# Nanobody mutations against a *Pseudonocardia* dihydrolipoamide acyltransferase

The target was the dihydrolipoamide acyltransferase component of the branched-chain alpha-keto acid dehydrogenase complex from *Pseudonocardia*, possibly a single domain of it. Every structure and every binding outcome below was computed; none was measured.

Target sequence, numbered sequentially: MSTDIVMPQLGLTMETGILTGWLVQEGATVAQDDPVAEISTDKVEHELVAPADGVITILRPADDEAELPVGTVLARLN

Starting nanobody, numbered the same way and used as the first template: QVQLVESGGGLVQPGRSLRLSCAASGYIYVIYFAAWYRQAPGKQRELVASIMLGGGSEYADSVKGRFTISRDNGKNTVYLQMNSLKPEDTAVYYCNVNGLDYWGQGTQVTVSS

This is the structural model for those sequences.
Amino acid sequence: MSTDIVMPQLGLTMETGILTGWLVQEGATVAQDDPVAEISTDKVEHELVAPADGVITILRPADDEAELPVGTVLARLN
Amino acid sequence: QVQLVESGGGLVQPGRSLRLSCAASGYIYVIYFAAWYRQAPGKQRELVASIMLGGGSEYADSVKGRFTISRDNGKNTVYLQMNSLKPEDTAVYYCNVNGLDYWGQGTQVTVSS
């Protein structure tokens, strides 16, 4: 069973977020609630957590200059 | 899969209350942002209420003081408490979670004498 880790909306006016860092490496085994990534908006910085246990496949690199729309798939857990 | 199920709607008289629920299932375990929208026949879907990371809430002017949005991450559920209902609140109500393009069937609210 696979689960997408996506850029979530954090506030009403947010259309994009920035993936500023990965806290785990490609192929890592993670548990539900483990921090996996850092995202930011013009108002908020936040850590995304793993929504389930699994092995992470990273689909996008962190890039402080790339704005990613809400819903962009950042990684997958298998 | 992600699935949203709205419930709690019904036919009520003006002035009464309803509490809507939106249960998220599948792989949504943290509700960072949630919103309720409503759509009456022939009208555009409109934002009714939202709750953001940190707990701040926003409301459409037409519902301020009457409606309250809340969330319970322990139950993966979003609520809309609707008090002092008016005929103009009649619509299908939809929830949205984390701004994602997943939508349920909605729950019908009809306010009529």
């Amino acid at each position: 069973m696979s689960t997408d880790i996506v850029m979530p909306q954090l506030g009403l006016t947010m259309e994009t977020g920035i993936l500023t860092g990965w806290l785990v490496q490609e192929g890592a085994t993670v548990a539900q609630d483990d921090p996996v990534a850092e995202i930011s908006t013009d108002k908020v910085e936040h850590e995304l957590v793993a929504p389930a246990d699994g092995v992470i496949t990273i689909l996008r690199p962190a890039d402080d200059e790339a704005e990613l729309p809400v819903g962009t798939v950042l990684a997958r857990l298998n | 899969q992600v699935q949203l199920v709205e419930s709690g709607g019904g036919l009520v008289q003006p002035g009464r209350s309803l509490r809507l629920s939106c249960a998220a299932s599948g792989y949504i375990y943290v509700i960072y942002f949630a919103a309720w929208y409503r759509q009456a026949p022939g009208k555009q879907r409109e934002l009714v209420a939202s709750i953001m990371l940190g707990g701040g809430s926003e409301y459409a002017d037409s519902v301020k003081g009457r409606f309250t949005i809340s969330r319970d991450n322990g139950k993966n559920t979003v609520y809309l408490q609707m008090n002092s209902l008016k005929p103009e609140d009649t619509a299908v109500y939809y929830c949205n979670v984390n701004g994602l393009d997943y939508w349920g069937q909605g729950t019908q609210v009809t306010v009529s004498s």

## 1. E58R

The mutation E58R fell in CDR2, where the binder's E58 made only light contact with the target's L12. By the model's reckoning, the E58R variant was a far weaker binder than the template, which was kept. The variant could not be placed reliably on the target, so no new contacts could be read. Reversing the charge from negative to positive may have been unfavorable, but the light contact with L12 does not explain so large a loss.

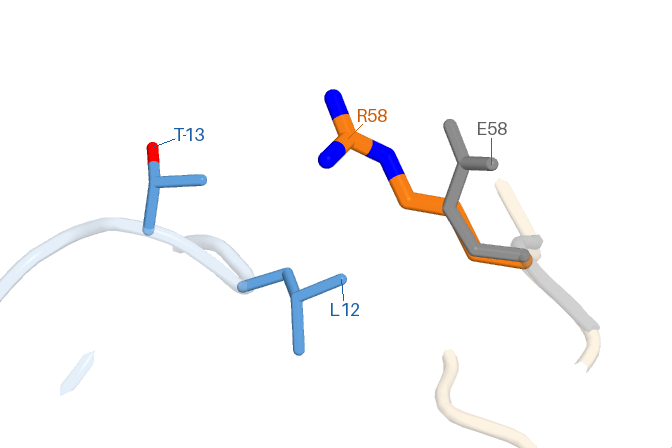
Close-up of E58R laid onto the earlier design's pose, with the old side chain in gray, the new one in orange and target residues L12 and T13 in blue. These views use one predicted model apiece and draw its polar contacts as dashes; some don't hold up in repeat predictions, and the text doesn't count them.

## 2. Y32F/S50A

The second design combined Y32F in CDR1 with S50A in CDR2. Y32 packed against P8, L10, H46 and L48 of the target, while S50 only brushed L12. The Y32F/S50A variant showed strongly reduced predicted binding to the target, and the template stayed in place. Its pose was too uncertain to give contacts. Both mutations removed a hydroxyl group, so lost polarity may have contributed, but the pair does not show at which position.

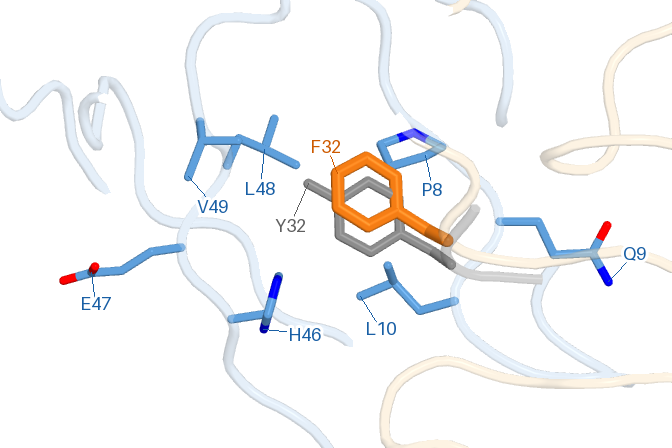
Close-up of Y32F with target residues P8, Q9, L10, H46, E47, L48 and V49.

## 3. Y29I/G99P

Here Y29I in CDR1 was joined to G99P in CDR3. Both original residues touched the target lightly: Y29 at P51, and G99 at Q9 and V70. The binder bearing Y29I/G99P was predicted to stick to the target much worse than the template, which was retained. No dependable pose emerged. Proline is far more rigid than glycine and may have disturbed the CDR3 loop, though the loss of the Y29 ring could equally have mattered.

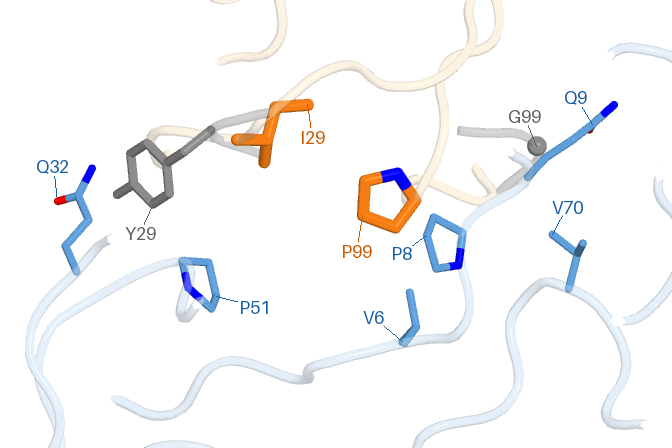
Close-up of G99P and Y29I laid onto the earlier design's pose, with target residues V6, P8, Q9, Q32, P51 and V70.

## 4. M52S

M52S was a single mutation in CDR2. M52 lay near the target's L10 and G11 and touched both only lightly. Predicted binding to the target under M52S was improved, and this variant became the new template. S52 still made only light contacts, now with L10, G11 and L12. A shorter, more polar side chain may simply have suited this spot better than long, flexible methionine, but so small a change in contacts does not account for the gain.

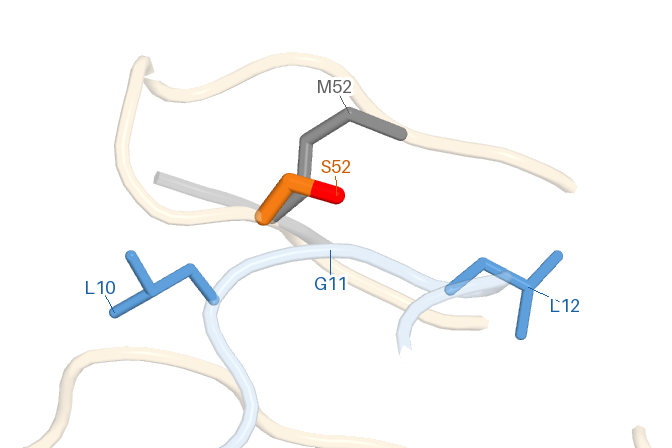
Close-up of M52S with target residues L10, G11 and L12.

## 5. Y27N/N98I

On the S52 template, Y27N in CDR1 was paired with N98I in CDR3. Y27 packed against the target's T3. N98 packed against P8, and its backbone hydrogen-bonded to the backbone of Q9. Y27N/N98I was predicted to render the binder far less potent at binding the target, so the template did not change. The new side chains had no trustworthy placement. One mutation removed an aromatic ring and the other replaced a polar group with a greasy one; either could have contributed.

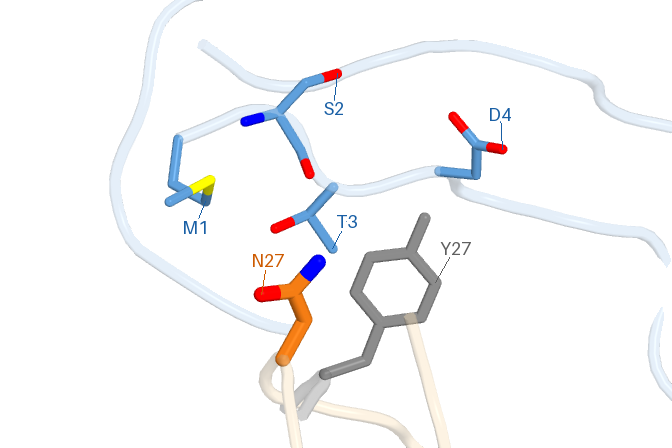
Close-up of Y27N laid onto the earlier design's pose, with target residues M1, S2, T3 and D4.

## 6. I28T/F33L

Both mutations, I28T and F33L, were in CDR1. I28 packed against the target's P51, whereas F33 covered a longer stretch: Q9, L10, G11 and L12. By the model's reckoning, the I28T/F33L variant was a much weaker binder than the template, which was carried on unchanged. No reliable contacts could be assigned. Leucine is hydrophobic like phenylalanine but lacks its broad ring, a plausible cost at position 33, although I28T may have shared in the loss.

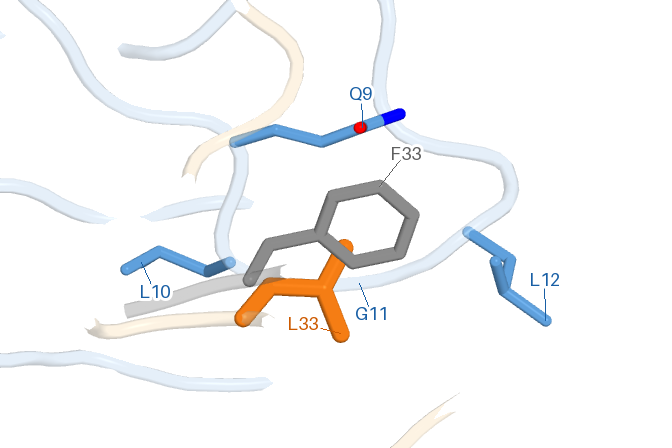
Close-up of F33L with target residues Q9, L10, G11 and L12.

## 7. Y32V/L100V

Y32V in CDR1 was combined with L100V in CDR3. In the template, Y32 packed against the target's P8, L10, H46 and L48, and its side chain hydrogen-bonded to the backbone of V49. L100 packed against V6. The Y32V/L100V variant showed a large predicted drop in binding to the target, and the template was kept. The model did not settle on a pose. Valine has neither the ring nor the hydroxyl of tyrosine, which may explain part of the loss; the smaller side chain at position 100 may explain some too.

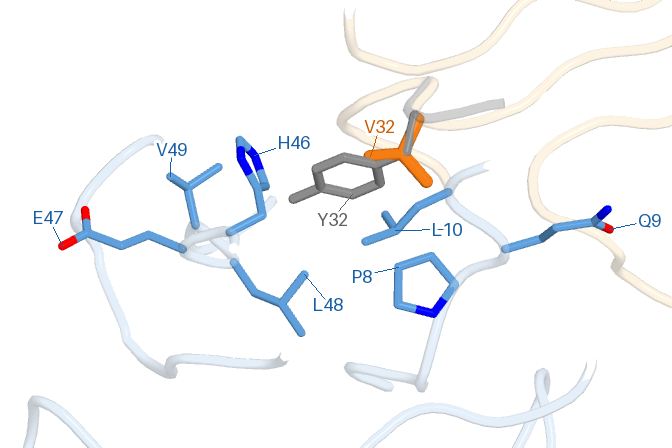
Close-up of Y32V laid onto the earlier design's pose, with target residues P8, Q9, L10, H46, E47, L48 and V49.

## 8. E58Y

E58Y revisited CDR2 position 58, whose glutamate packed against the target's L12 in the current template. The binder bearing E58Y was predicted to stick to the target about as well as the template, and the mutation was not carried forward. Y58 also packed against L12, but the binder's framework residue L47 lost its own packing there. One contact may have offset the other, leaving little net change.

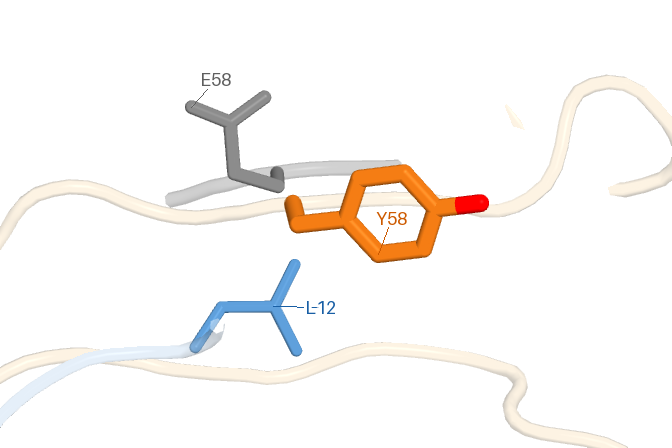
Close-up of E58Y with target residue L12.

## 9. L53N/G99N

L53N in CDR2 was made together with G99N in CDR3. L53 packed against the target's L10 and H46, and its backbone hydrogen-bonded to the backbone of L10. G99 touched Q9 and V70 lightly. Predicted binding to the target under L53N/G99N was severely impaired, so the template stood. The pose was not reliable enough to describe. Polar asparagine is a poor substitute for leucine beside the greasy L10, but the side chain added at position 99 may also have interfered.

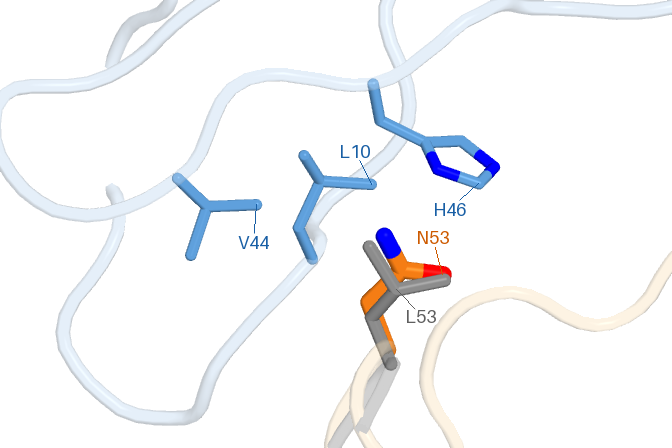
Close-up of L53N laid onto the earlier design's pose, with target residues L10, V44 and H46.

## 10. N98F/G99F

Two neighboring CDR3 residues were changed in N98F/G99F. N98 packed against the target's P8 and held a backbone-to-backbone hydrogen bond with Q9, while G99 lightly touched Q9 and V70. N98F/G99F was predicted to make the binder far less potent at binding the target, and the template was retained. No steady arrangement of the new side chains was found. Two bulky rings may have been too much for this closely packed loop, but their separate effects are unknown.

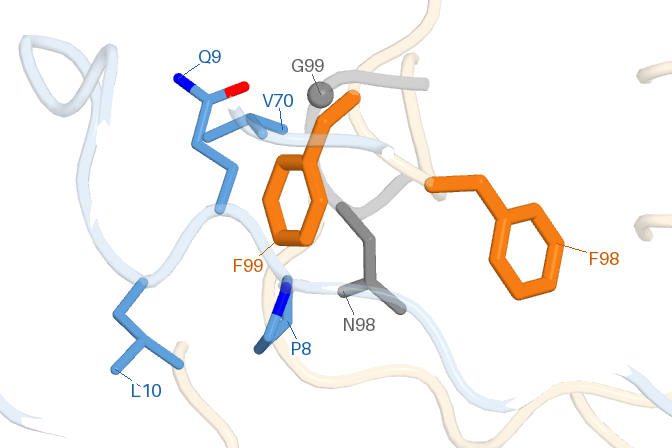
Close-up of G99F and N98F with target residues P8, Q9, L10 and V70.

## 11. S52F/E58V

Both mutations, S52F and E58V, lay in CDR2. S52 lightly touched L10, G11 and L12 of the target, and E58 packed against L12. By the model's reckoning, the S52F/E58V variant was a far weaker binder than the template, which remained in use. Its position on the target was unresolved. Phenylalanine is much larger than serine and may not have fitted, though the loss of the charged E58 cannot be ruled out as a contributor.

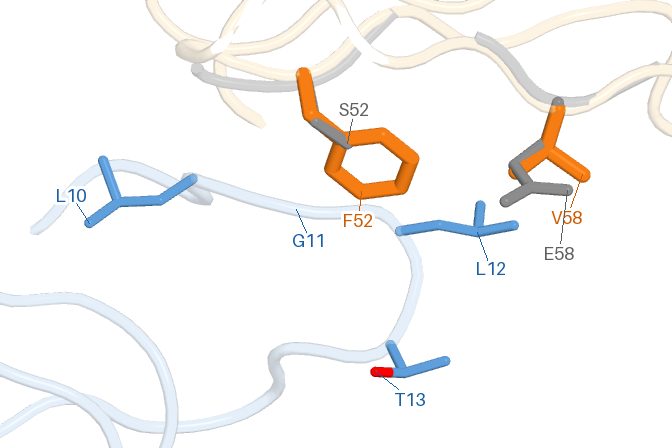
Close-up of S52F and E58V laid onto the earlier design's pose, with target residues L10, G11, L12 and T13.

## 12. F33T/G99S

F33T in CDR1 was paired with G99S in CDR3. F33 packed along the target's Q9, L10, G11 and L12; G99 made slight contact with Q9 and V70. The F33T/G99S variant showed greatly reduced predicted binding to the target, and the template was left as it was. Contacts could not be read with any confidence. Threonine is smaller and more polar than phenylalanine and would be expected to cover the leucines less well, but G99S may have added to the damage.

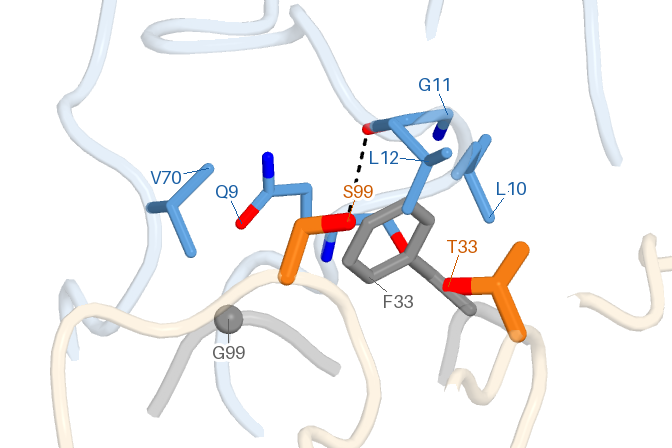
Close-up of F33T and G99S with target residues Q9, L10, G11, L12 and V70.

## 13. N98D/L100F

In CDR3, N98D was combined with L100F. N98 packed against the target's P8 and shared a backbone-to-backbone hydrogen bond with Q9; L100 packed against V6. The binder bearing N98D/L100F was predicted to stick to the target much worse than the template, which was kept. D98 preserved both of its contacts, and F100 reached V6, M7, P8 and V70. The side chains of Y29 and Y32 also gained hydrogen bonds to the backbones of D4 and E47. However, Y27 lost T3, and L53 lost both its packing and its backbone hydrogen bond with L10. The larger F100 may have shifted the binder at the expense of CDR2, although the new charge at D98 is another possible cause.

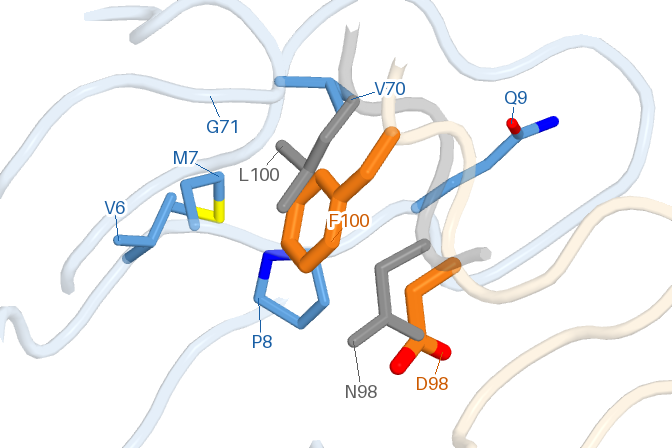
Close-up of L100F and N98D with target residues V6, M7, P8, Q9, V70 and G71.

## 14. Y27F/L53I

Y27F in CDR1 was joined to L53I in CDR2. Y27 packed against the target's T3. L53 packed against L10 and H46 and formed a backbone-to-backbone hydrogen bond with L10. Predicted binding to the target under Y27F/L53I was improved, and the variant became the template. F27 and I53 kept all of these contacts, so the contacts do not explain the gain. Both changes were conservative, preserving a ring at 27 and a hydrophobic side chain at 53.

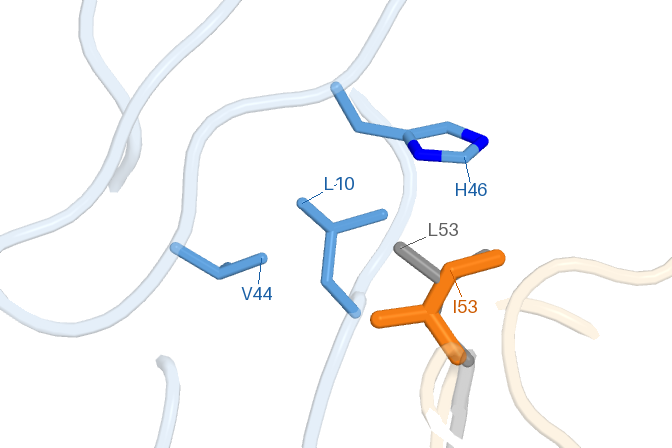
Close-up of L53I with target residues L10, V44 and H46.

## 15. Y32N

Y32N tested CDR1 position 32 alone. Y32 packed against the target's P8, L10, H46 and L48, and its side chain hydrogen-bonded to the backbone of V49. Y32N was predicted to render the binder far less potent at binding the target, so the template was unchanged. N32 packed only against L10 and H46 and gained a hydrogen bond to H46. That bond apparently did not make up for the lost ring and the contacts it had supported.

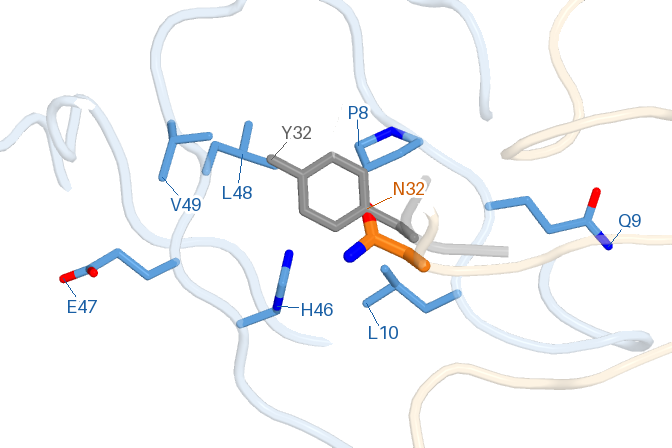
Close-up of Y32N with target residues P8, Q9, L10, H46, E47, L48 and V49.

## 16. I53Y

I53Y was a single CDR2 mutation. I53 packed against the target's L10 and H46, with a backbone-to-backbone hydrogen bond to L10. By the model's reckoning, the I53Y variant was a far weaker binder than the template, which was retained. Y53 kept the backbone bond and the packing on H46, and added a hydrogen bond to H46, but it no longer packed against L10. Tyrosine's bulk and polarity probably suited this greasy contact poorly.

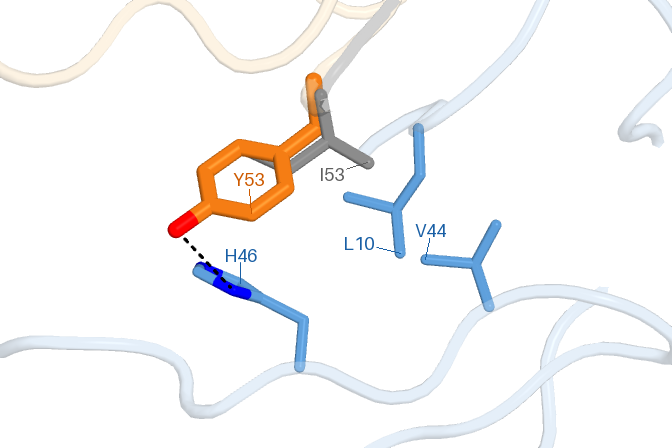
Close-up of I53Y with target residues L10, V44 and H46.

## 17. I28R/I53V

I28R in CDR1 was combined with I53V in CDR2. I28 had no lasting contact with the target in this template, while I53 packed against L10 and H46 and held its backbone hydrogen bond with L10. The I28R/I53V variant showed improved predicted binding to the target and became the template. R28 packed against P51 and its side chain hydrogen-bonded to Q32 and to the backbone of P51. V53 kept every contact of I53. The new arginine contacts are a plausible source of the gain, but the pair does not isolate them.

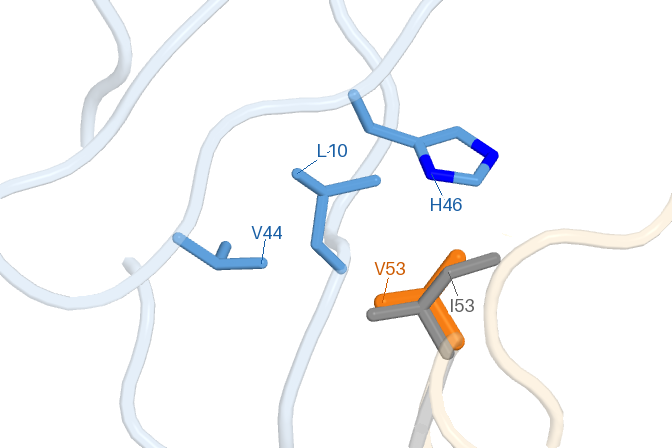
Close-up of I53V with target residues L10, V44 and H46.

## 18. S52Y/L100T

S52Y in CDR2 was paired with L100T in CDR3. S52 lightly touched the target's L10, G11 and L12, and L100 packed against V6. The binder bearing S52Y/L100T was predicted to stick to the target much worse than the template, which was kept. Y52 packed against G11, but T100 had no lasting contact and E58 lost its packing on L12. Extra bulk at 52 and a smaller, more polar side chain at 100 may both have contributed.

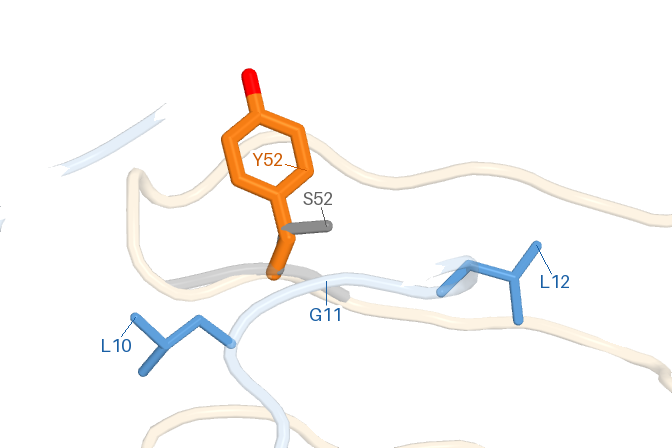
Close-up of S52Y with target residues L10, G11 and L12.

## Final design

The best design overall was the I28R/I53V variant. It differed from the starting nanobody by Y27F, I28R, M52S and L53V, and its predicted binding was far stronger.

Final nanobody sequence: QVQLVESGGGLVQPGRSLRLSCAASGFRYVIYFAAWYRQAPGKQRELVASISVGGGSEYADSVKGRFTISRDNGKNTVYLQMNSLKPEDTAVYYCNVNGLDYWGQGTQVTVSS

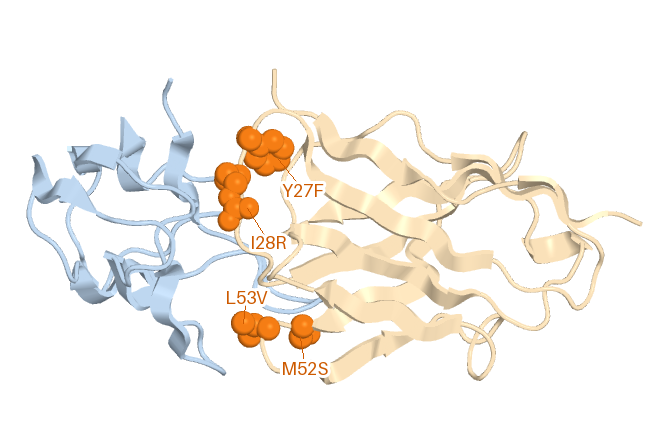
The whole final complex, with the target in pale blue, the binder in pale orange and the side chains that differ from the start as orange spheres.

## What this target wants from a binder

The predictions favor a binder that covers the target's greasy stretch around L10 and L12 and keeps its backbone hydrogen bonds to L10 and Q9. In CDR1, Y32 is the clearest requirement: asparagine failed there alone, and phenylalanine and valine failed in pairs. F33 should probably stay a large aromatic, since leucine and threonine both fared badly, though never alone. Position 27 appears to accept phenylalanine, and arginine at 28 is promising beside Q32 and P51; both came with changes at 53.

In CDR2, position 53 favors a compact hydrophobic side chain. Isoleucine and valine appeared in improved pairs, whereas tyrosine failed alone. Position 52 favors small serine, which helped alone; phenylalanine and tyrosine there accompanied large losses. Position 58 tolerates glutamate or tyrosine but not arginine, and valine remains unresolved.

In CDR3, the safest predicted course is to keep N98, G99 and L100. Every replacement tried there accompanied a large loss, but always in a pair, so no single residue can be blamed. V30 and the framework's L47 also pack against the target, at V49 and P51 and at L12 respectively, but neither was mutated. The main things to avoid are bulk at 52, a large polar side chain at 53 and the loss of the ring at 32.